Editing a minibinder against a Cucumis pectinesterase inhibitor domain

The target was a pectinesterase inhibitor domain-containing protein from Cucumis.

Target sequence: MISSNLNFGVFLFGFLLSNNVIPLNADTILSNIDTLASNICPQTSNPSFCASILENANNIDLKALIAYSLKLAHTNAGKSMTLAKALAVLTTNTLLKKQYLFCFENYDEAMCDIEKAKNDLVFGDYSGVNLAISDAMMIADDCHDSFKQPLKDMSLLPNNTKMLKDIYSIILVISSILPKNI

Starting binder: DDDDDDDFEELYEILAGMSAEELIDFIPVVIRRRRSGGIDDDTIDRVISIVQAIMEPYDDDDRRLIEAALRRLQ

Modelled complex:
Amino acid sequence: MISSNLNFGVFLFGFLLSNNVIPLNADTILSNIDTLASNICPQTSNPSFCASILENANNIDLKALIAYSLKLAHTNAGKSMTLAKALAVLTTNTLLKKQYLFCFENYDEAMCDIEKAKNDLVFGDYSGVNLAISDAMMIADDCHDSFKQPLKDMSLLPNNTKMLKDIYSIILVISSILPKNI
Amino acid sequence: DDDDDDDFEELYEILAGMSAEELIDFIPVVIRRRRSGGIDDDTIDRVISIVQAIMEPYDDDDRRLIEAALRRLQ
Repeated sequence: MISSNLNFGVFLFGFLLSNNVIPLNADTILSNIDTLASNICPQTSNPSFCASILENANNIDLKALIAYSLKLAHTNAGKSMTLAKALAVLTTNTLLKKQYLFCFENYDEAMCDIEKAKNDLVFGDYSGVNLAISDAMMIADDCHDSFKQPLKDMSLLPNNTKMLKDIYSIILVISSILPKNI
Repeated sequence: DDDDDDDFEELYEILAGMSAEELIDFIPVVIRRRRSGGIDDDTIDRVISIVQAIMEPYDDDDRRLIEAALRRLQ
């Protein structure tokens, strides 16, 4: 599949031609995971994490990469939701309990956003995916910001939130470069 | 009085809803929270009792990992 049309596609995206210093005379194969990571991951919030996720997905199809990343986000958000609820039940400090319940509600809402994005992806609505995950990103910030209070409670929720945001960043970058649906 | 039974039932339902992997990851979080305060000893005892009950059908490897984590919690 060494197609001159692939090079024309890259050429039509002028910035890619200027960035594709080595088009390898139209023999460049965009099916290589390392090449795809080079084009996508620098735009994400965590390029090394992005590269590892793309290697684990082992798939050059951008729709499939969104699907894989949504699966990871769903798993992470679900675990975080369960953790937040368990911490809320366990904690005797009233303010910490309210903060954990707030995060539980936020992760529950993020689960709805992720499910909407999965449905939008099935229909090729990449703008819908981007909108849903942008909302999920804002929700993650709300929970994270709630732990900036001076209670000094060191839970795993901040780490989980960071990983979730890094997964969302991959989805946002890929969904923004795919063609919009009409 | 009866509120303690309701809290136990709620905690049981949450923990029983966890997969073995989630439970293995959860126990270190409880250990960290106990060291920083905010979880009383009665609650820790309830967590231990509940986990011992729900892990009985788990495979040997998962049970072994959970038992090791529970020892650190005690």

All structures and binding outcomes here were predicted from modeled complexes, and none was measured.

The first mutant had lysine in place of the binder's Glu10, in helix 1, and was predicted to bind more weakly than the starting design. Neither could be placed reliably on the target, so no contacts explained the difference. Glu10 stayed.

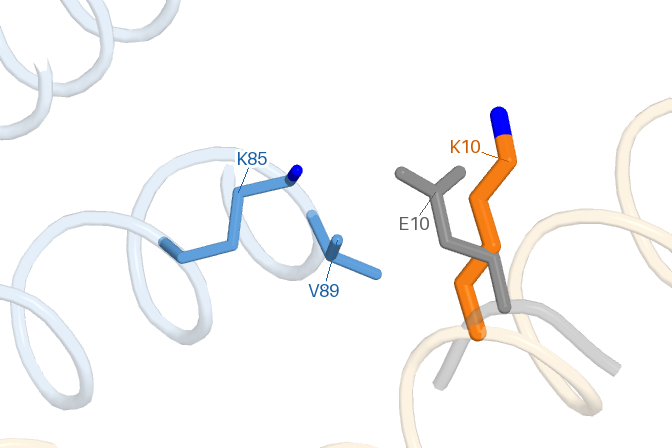
Lysine in place of Glu10 near target Lys85 and Val89, with the old side chain gray, the new one orange and target residues blue. Each close-up shows one of several predicted models, with close polar atoms joined by dashes; the description keeps to bonds found in a majority of the models.

With serine in place of Thr43, in helix 3, predicted affinity increased. The binder now settled into a defined position, with Ser43 just grazing target Leu90. So faint a contact hardly explained the gain, though losing a methyl group may have eased the fit. This became the best design so far.

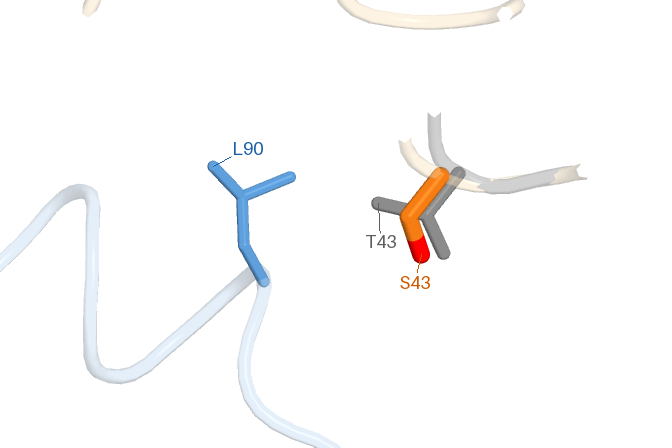
Serine in place of Thr43, with target Leu90.

Serine in place of Glu10, together with threonine in place of Ser36, left predicted affinity about the same. Glu10 had formed a salt bridge with target Lys85 and rested against Val89, whereas serine only brushed Val89. Position 36, in helix 2, stayed off the target, while binder Arg33 picked up target Leu96. The salt bridge appeared dispensable here, but neither edit was kept.

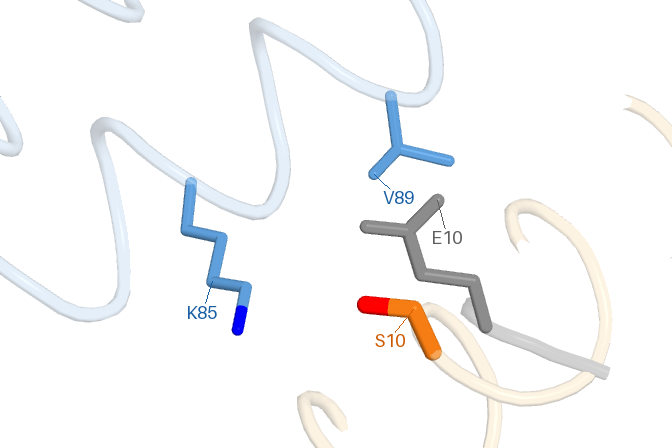
Serine in place of Glu10, with target Lys85 and Val89.

The next mutant combined arginine in place of Asp7, glutamine in place of Glu22, threonine in place of Val29 and arginine in place of Glu67, and was predicted to bind more tightly. In helix 1, Asp7 had scarcely reached target Val89. The longer arginine lay against it and hydrogen-bonded to the backbone of Val89 and Leu90. In helix 2, Gln22 kept the packing on target Lys79, and Thr29 kept target Leu87 while trading Leu156 for Ser155. Position 67, in helix 4, remained out of contact.

Elsewhere, binder Leu11 gained target Ala86, Val30 met target Leu90 as Phe26 left it, and the Gly38 backbone bonded to target Thr91. Arg7 was a plausible contributor, but no edit was tested alone. All four were carried forward.

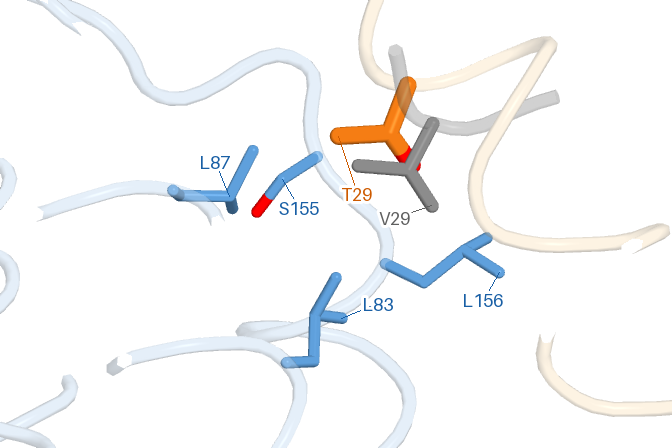
Threonine in place of Val29, with target Leu83, Leu87, Ser155 and Leu156.

Phenylalanine in place of Met18, in the loop after helix 1, was predicted to strengthen binding. Both side chains packed against target Thr82, and the rigid ring may have filled that space better than flexible methionine. Binder Phe26 also gained target Leu87, and backbone hydrogen bonding shifted from binder Gly38 with target Thr91 to Gly37 with target Thr92. Phe18 was retained.

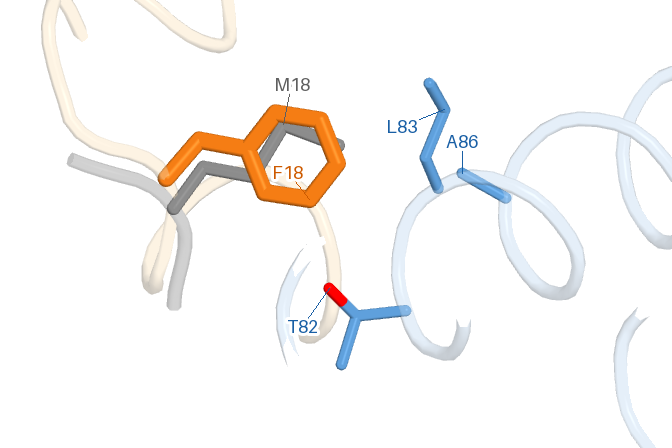
Phenylalanine in place of Met18, with target Thr82, Leu83 and Ala86.

Predicted affinity fell sharply with glutamate in place of Asp25, asparagine in place of Phe26, leucine in place of Val30 and glutamate in place of Gly38. The model no longer gave a dependable binding position. Asp25 had made no lasting contact, but Phe26 had covered target Leu83, Ala86 and Leu87, a nonpolar patch poorly suited to a small polar asparagine. Val30 had touched target Leu90, and the backbone of Gly38 had bonded to target Thr92. Losing the ring or the loop glycine could have been responsible, but the edits were not separated, and all were dropped.

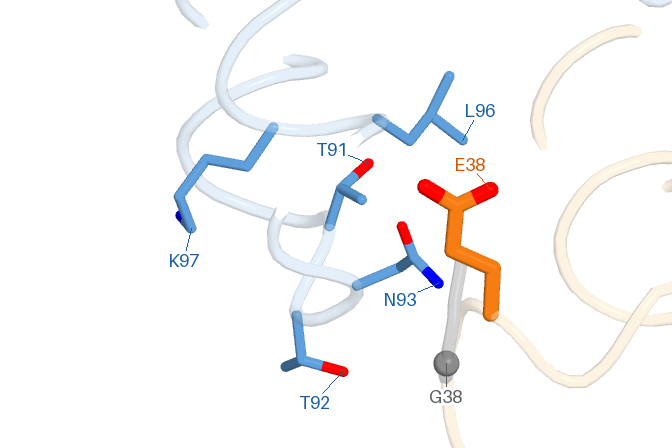
Glutamate in place of Gly38, laid onto the earlier design's pose, with target Thr91, Thr92, Asn93, Leu96 and Lys97.

A mutant with asparagine in place of Glu10, glutamine in place of Leu11, methionine in place of Ile14 and aspartate in place of Gly37 was predicted to bind far more weakly. Its position on the target was also uncertain. In the best design so far, Glu10 lay on target Val89, Leu11 on Ala86, and Ile14 on Lys85 and Ala86, while the Gly37 backbone bonded to target Thr92 and Asn93. Added polarity on the helix face or a less flexible loop may have done the harm. None of the edits was kept.

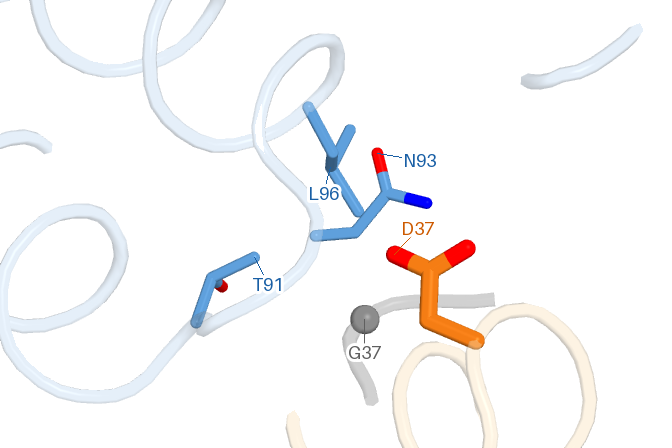
Aspartate in place of Gly37, laid onto the earlier design's pose, with target Thr91, Asn93 and Leu96.

Aspartate in place of Glu56, in helix 3, was predicted to be tolerated, with no clear change in affinity. Neither acid engaged the target, although binder Arg32 gained a hydrogen bond to the backbone of target Met154. Glu56 remained.

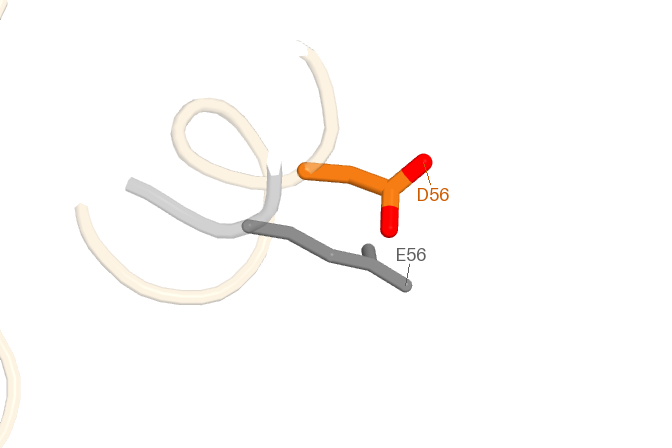
Aspartate in place of Glu56, with no target residue close enough to draw.

Arginine in place of Glu10, methionine in place of Leu15 and threonine in place of Ile39 were together predicted to be highly damaging. Position 10 loosened its contact with target Val89, position 15 lost its slight touch on Ala86, and Thr39, in the loop, still met Leu90 but with less nonpolar surface to offer. Binder Phe8 left target Leu90, Phe18 left Thr82, and Gly37 lost a backbone bond to Thr92. New contacts from binder Ile14 to target Thr82 and from Arg32 to target Lys152 apparently did not compensate. The mutant was discarded.

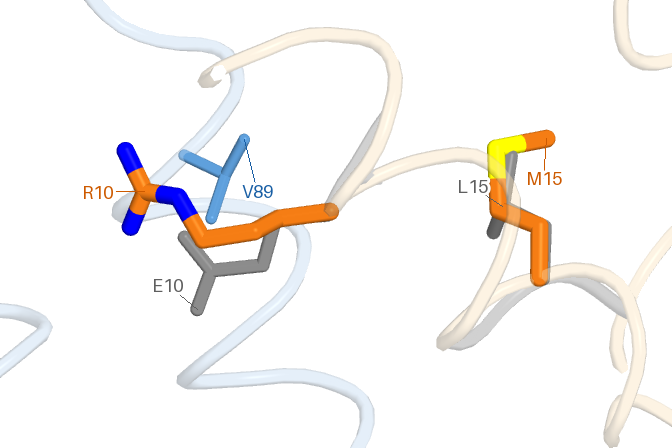
Arginine in place of Glu10 and methionine in place of Leu15, with the old binder laid onto the new pose and target Val89 drawn.

With aspartate in place of Ser19 and methionine in place of Arg33, predicted affinity was higher. Loop residue Ser19 had not engaged the target, whereas aspartate formed a salt bridge with its Lys79. In helix 2, Arg33 had touched target Leu96 and the stretch from Asp153 to Ser155, with backbone hydrogen bonds and a salt bridge to Asp153. Methionine instead settled against target Leu87, Leu90, Thr91 and Tyr100, a largely nonpolar group suited to an uncharged chain. Backbone bonding to the target's loop passed from binder Gly37 to Gly38. Either edit could have supplied the gain, and both went forward.

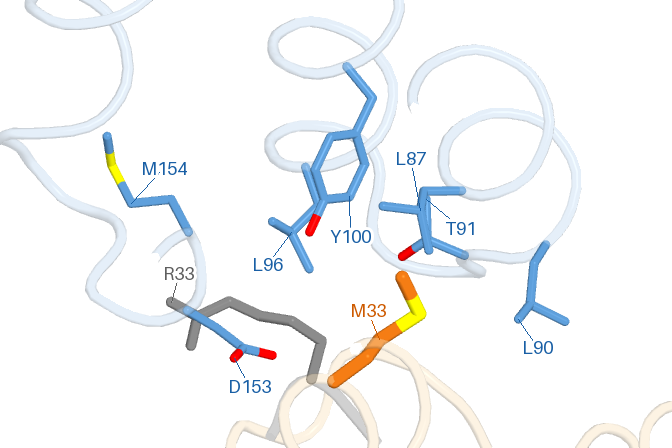
Methionine in place of Arg33, with target Leu87, Leu90, Thr91, Leu96, Tyr100, Asp153 and Met154.

Glutamate in place of Arg35 made little difference to predicted affinity. This helix 2 position had no lasting target contact with either charge, which probably explained the indifference. The edit was not adopted.

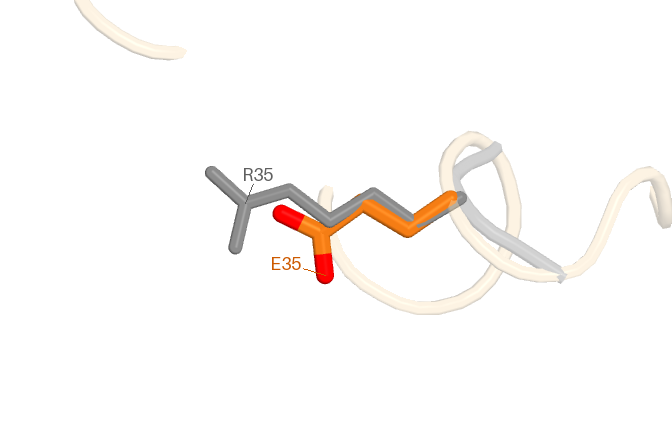
Glutamate in place of Arg35, with no target residue close enough to draw.

Predicted affinity decreased with arginine in place of Glu10, glutamate in place of Leu15 and valine in place of Asp25. Arg10 still lay on target Val89 but replaced the salt bridge to Lys85 with a like charge. Glu15, like leucine, only skimmed target Ala86, and binder Arg7 lost its bond to the Val89 backbone. Val25 packed against target Leu83 and Leu156, while binder Glu21, Gln22 and Phe26 gained target Lys79, Thr82 and Leu90, respectively. Repulsion at position 10 may have outweighed these additions, consistent with the earlier lysine mutant. The edits were set aside.

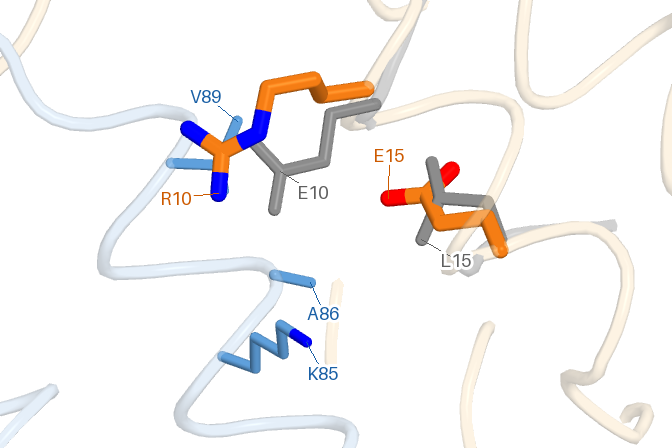
Arginine in place of Glu10 and glutamate in place of Leu15, with target Lys85, Ala86 and Val89.

Glutamine alone in place of Asp25 left predicted affinity essentially unchanged. Aspartate had only grazed target Leu156, while glutamine packed against Leu83 and Leu156 and hydrogen-bonded to Asn160. Binder Glu21, Gln22 and Phe26 made the same new contacts as in the previous mutant. The fuller interface brought no clear predicted benefit, and Asp25 stayed.

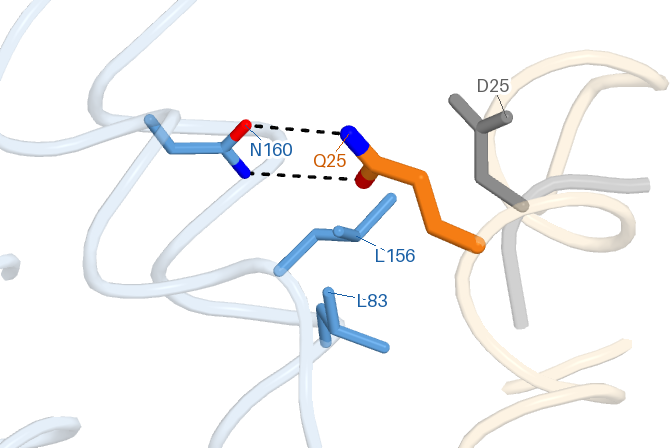
Glutamine in place of Asp25, with target Leu83, Leu156 and Asn160.

Glutamine in place of Asp25, combined with threonine in place of Pro28 and alanine in place of Val47, was predicted to be advantageous. Gln25 made the same contacts as it had alone. Binder Glu21 formed a salt bridge with target Lys79, and Gln22 bonded to target Thr82 and the Lys79 backbone. Position 28 stayed off the target, and Ala47, in helix 3, touched target Leu90 more lightly than valine had. Since Gln25 alone was neutral, the gain seemed to need at least one of the other edits. Removing proline may have steadied helix 2, or alanine may have left more room for Leu90. This became the best design so far.

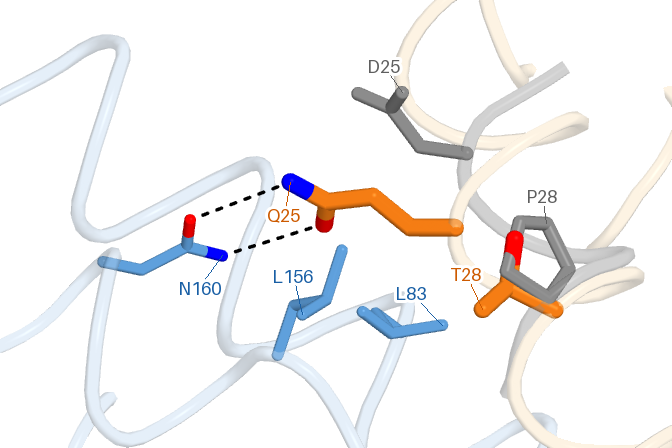
Glutamine in place of Asp25 and threonine in place of Pro28, with target Leu83, Leu156 and Asn160.

Leucine in place of Gln25, glutamate in place of Val30 and leucine in place of Met33 were predicted to weaken binding. Leu25 kept target Leu83 but lost Leu156 and the hydrogen bond to Asn160. Glu30 pressed a charge against target Leu90, which valine had only brushed. Met33 had by now spanned target Thr91 and Met154, and branched leucine reached only Met154. Any of these might have contributed, and none was kept.

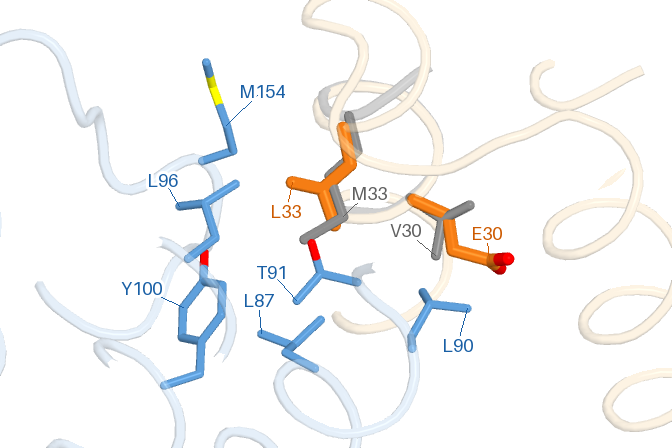
Leucine in place of Met33 and glutamate in place of Val30, with target Leu87, Leu90, Thr91, Leu96, Tyr100 and Met154.

The best design overall carried Arg7, Phe18, Asp19, Gln22, Gln25, Thr28, Thr29, Met33, Ser43, Ala47 and Arg67. It had a confidently modeled interface and was predicted to bind far more tightly than the start.

Final binder: DDDDDDRFEELYEILAGFDAEQLIQFITTVIRMRRSGGIDDDSIDRAISIVQAIMEPYDDDDRRLIRAALRRLQ

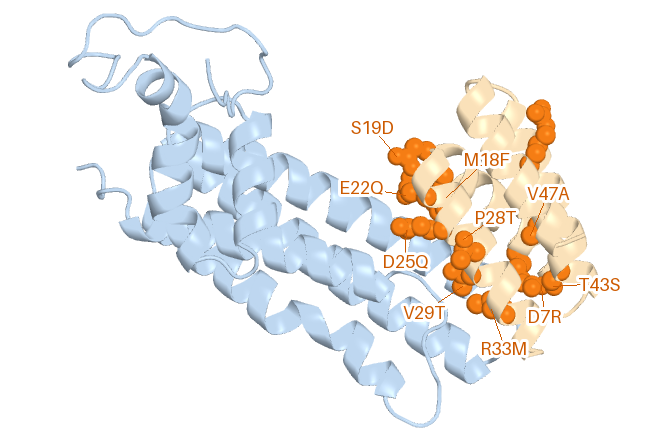
The final complex, with the target pale blue, the binder pale orange and side chains that differ from the start as orange spheres.

Overall, the predictions favored nonpolar cover for the target helix from Thr82 to Leu90. Binder Phe18 and Phe26 supplied aromatic rings, supported by Phe8, Leu11, Ile14 and Ile39, while Thr29 and Met33 extended the surface to target Ser155 and Met154. Small side chains at binder positions 43 and 47 accompanied gains. Around this core, the favored design set acidic Asp19 and Glu21 against target Lys79, and Glu10 against Lys85. Long polar side chains supplied hydrogen bonds, from binder Arg7 and Arg32 to the target backbone and from Gln22 and Gln25 to target Thr82 and Asn160.

The predictions argued against a positive charge at binder position 10. Less certainly, because those edits came in groups, they disfavored polar replacements at positions 11, 26, 30 and 39, and acids in place of Gly37 or Gly38. The edits at positions 35 and 56, away from the interface, made little predicted difference.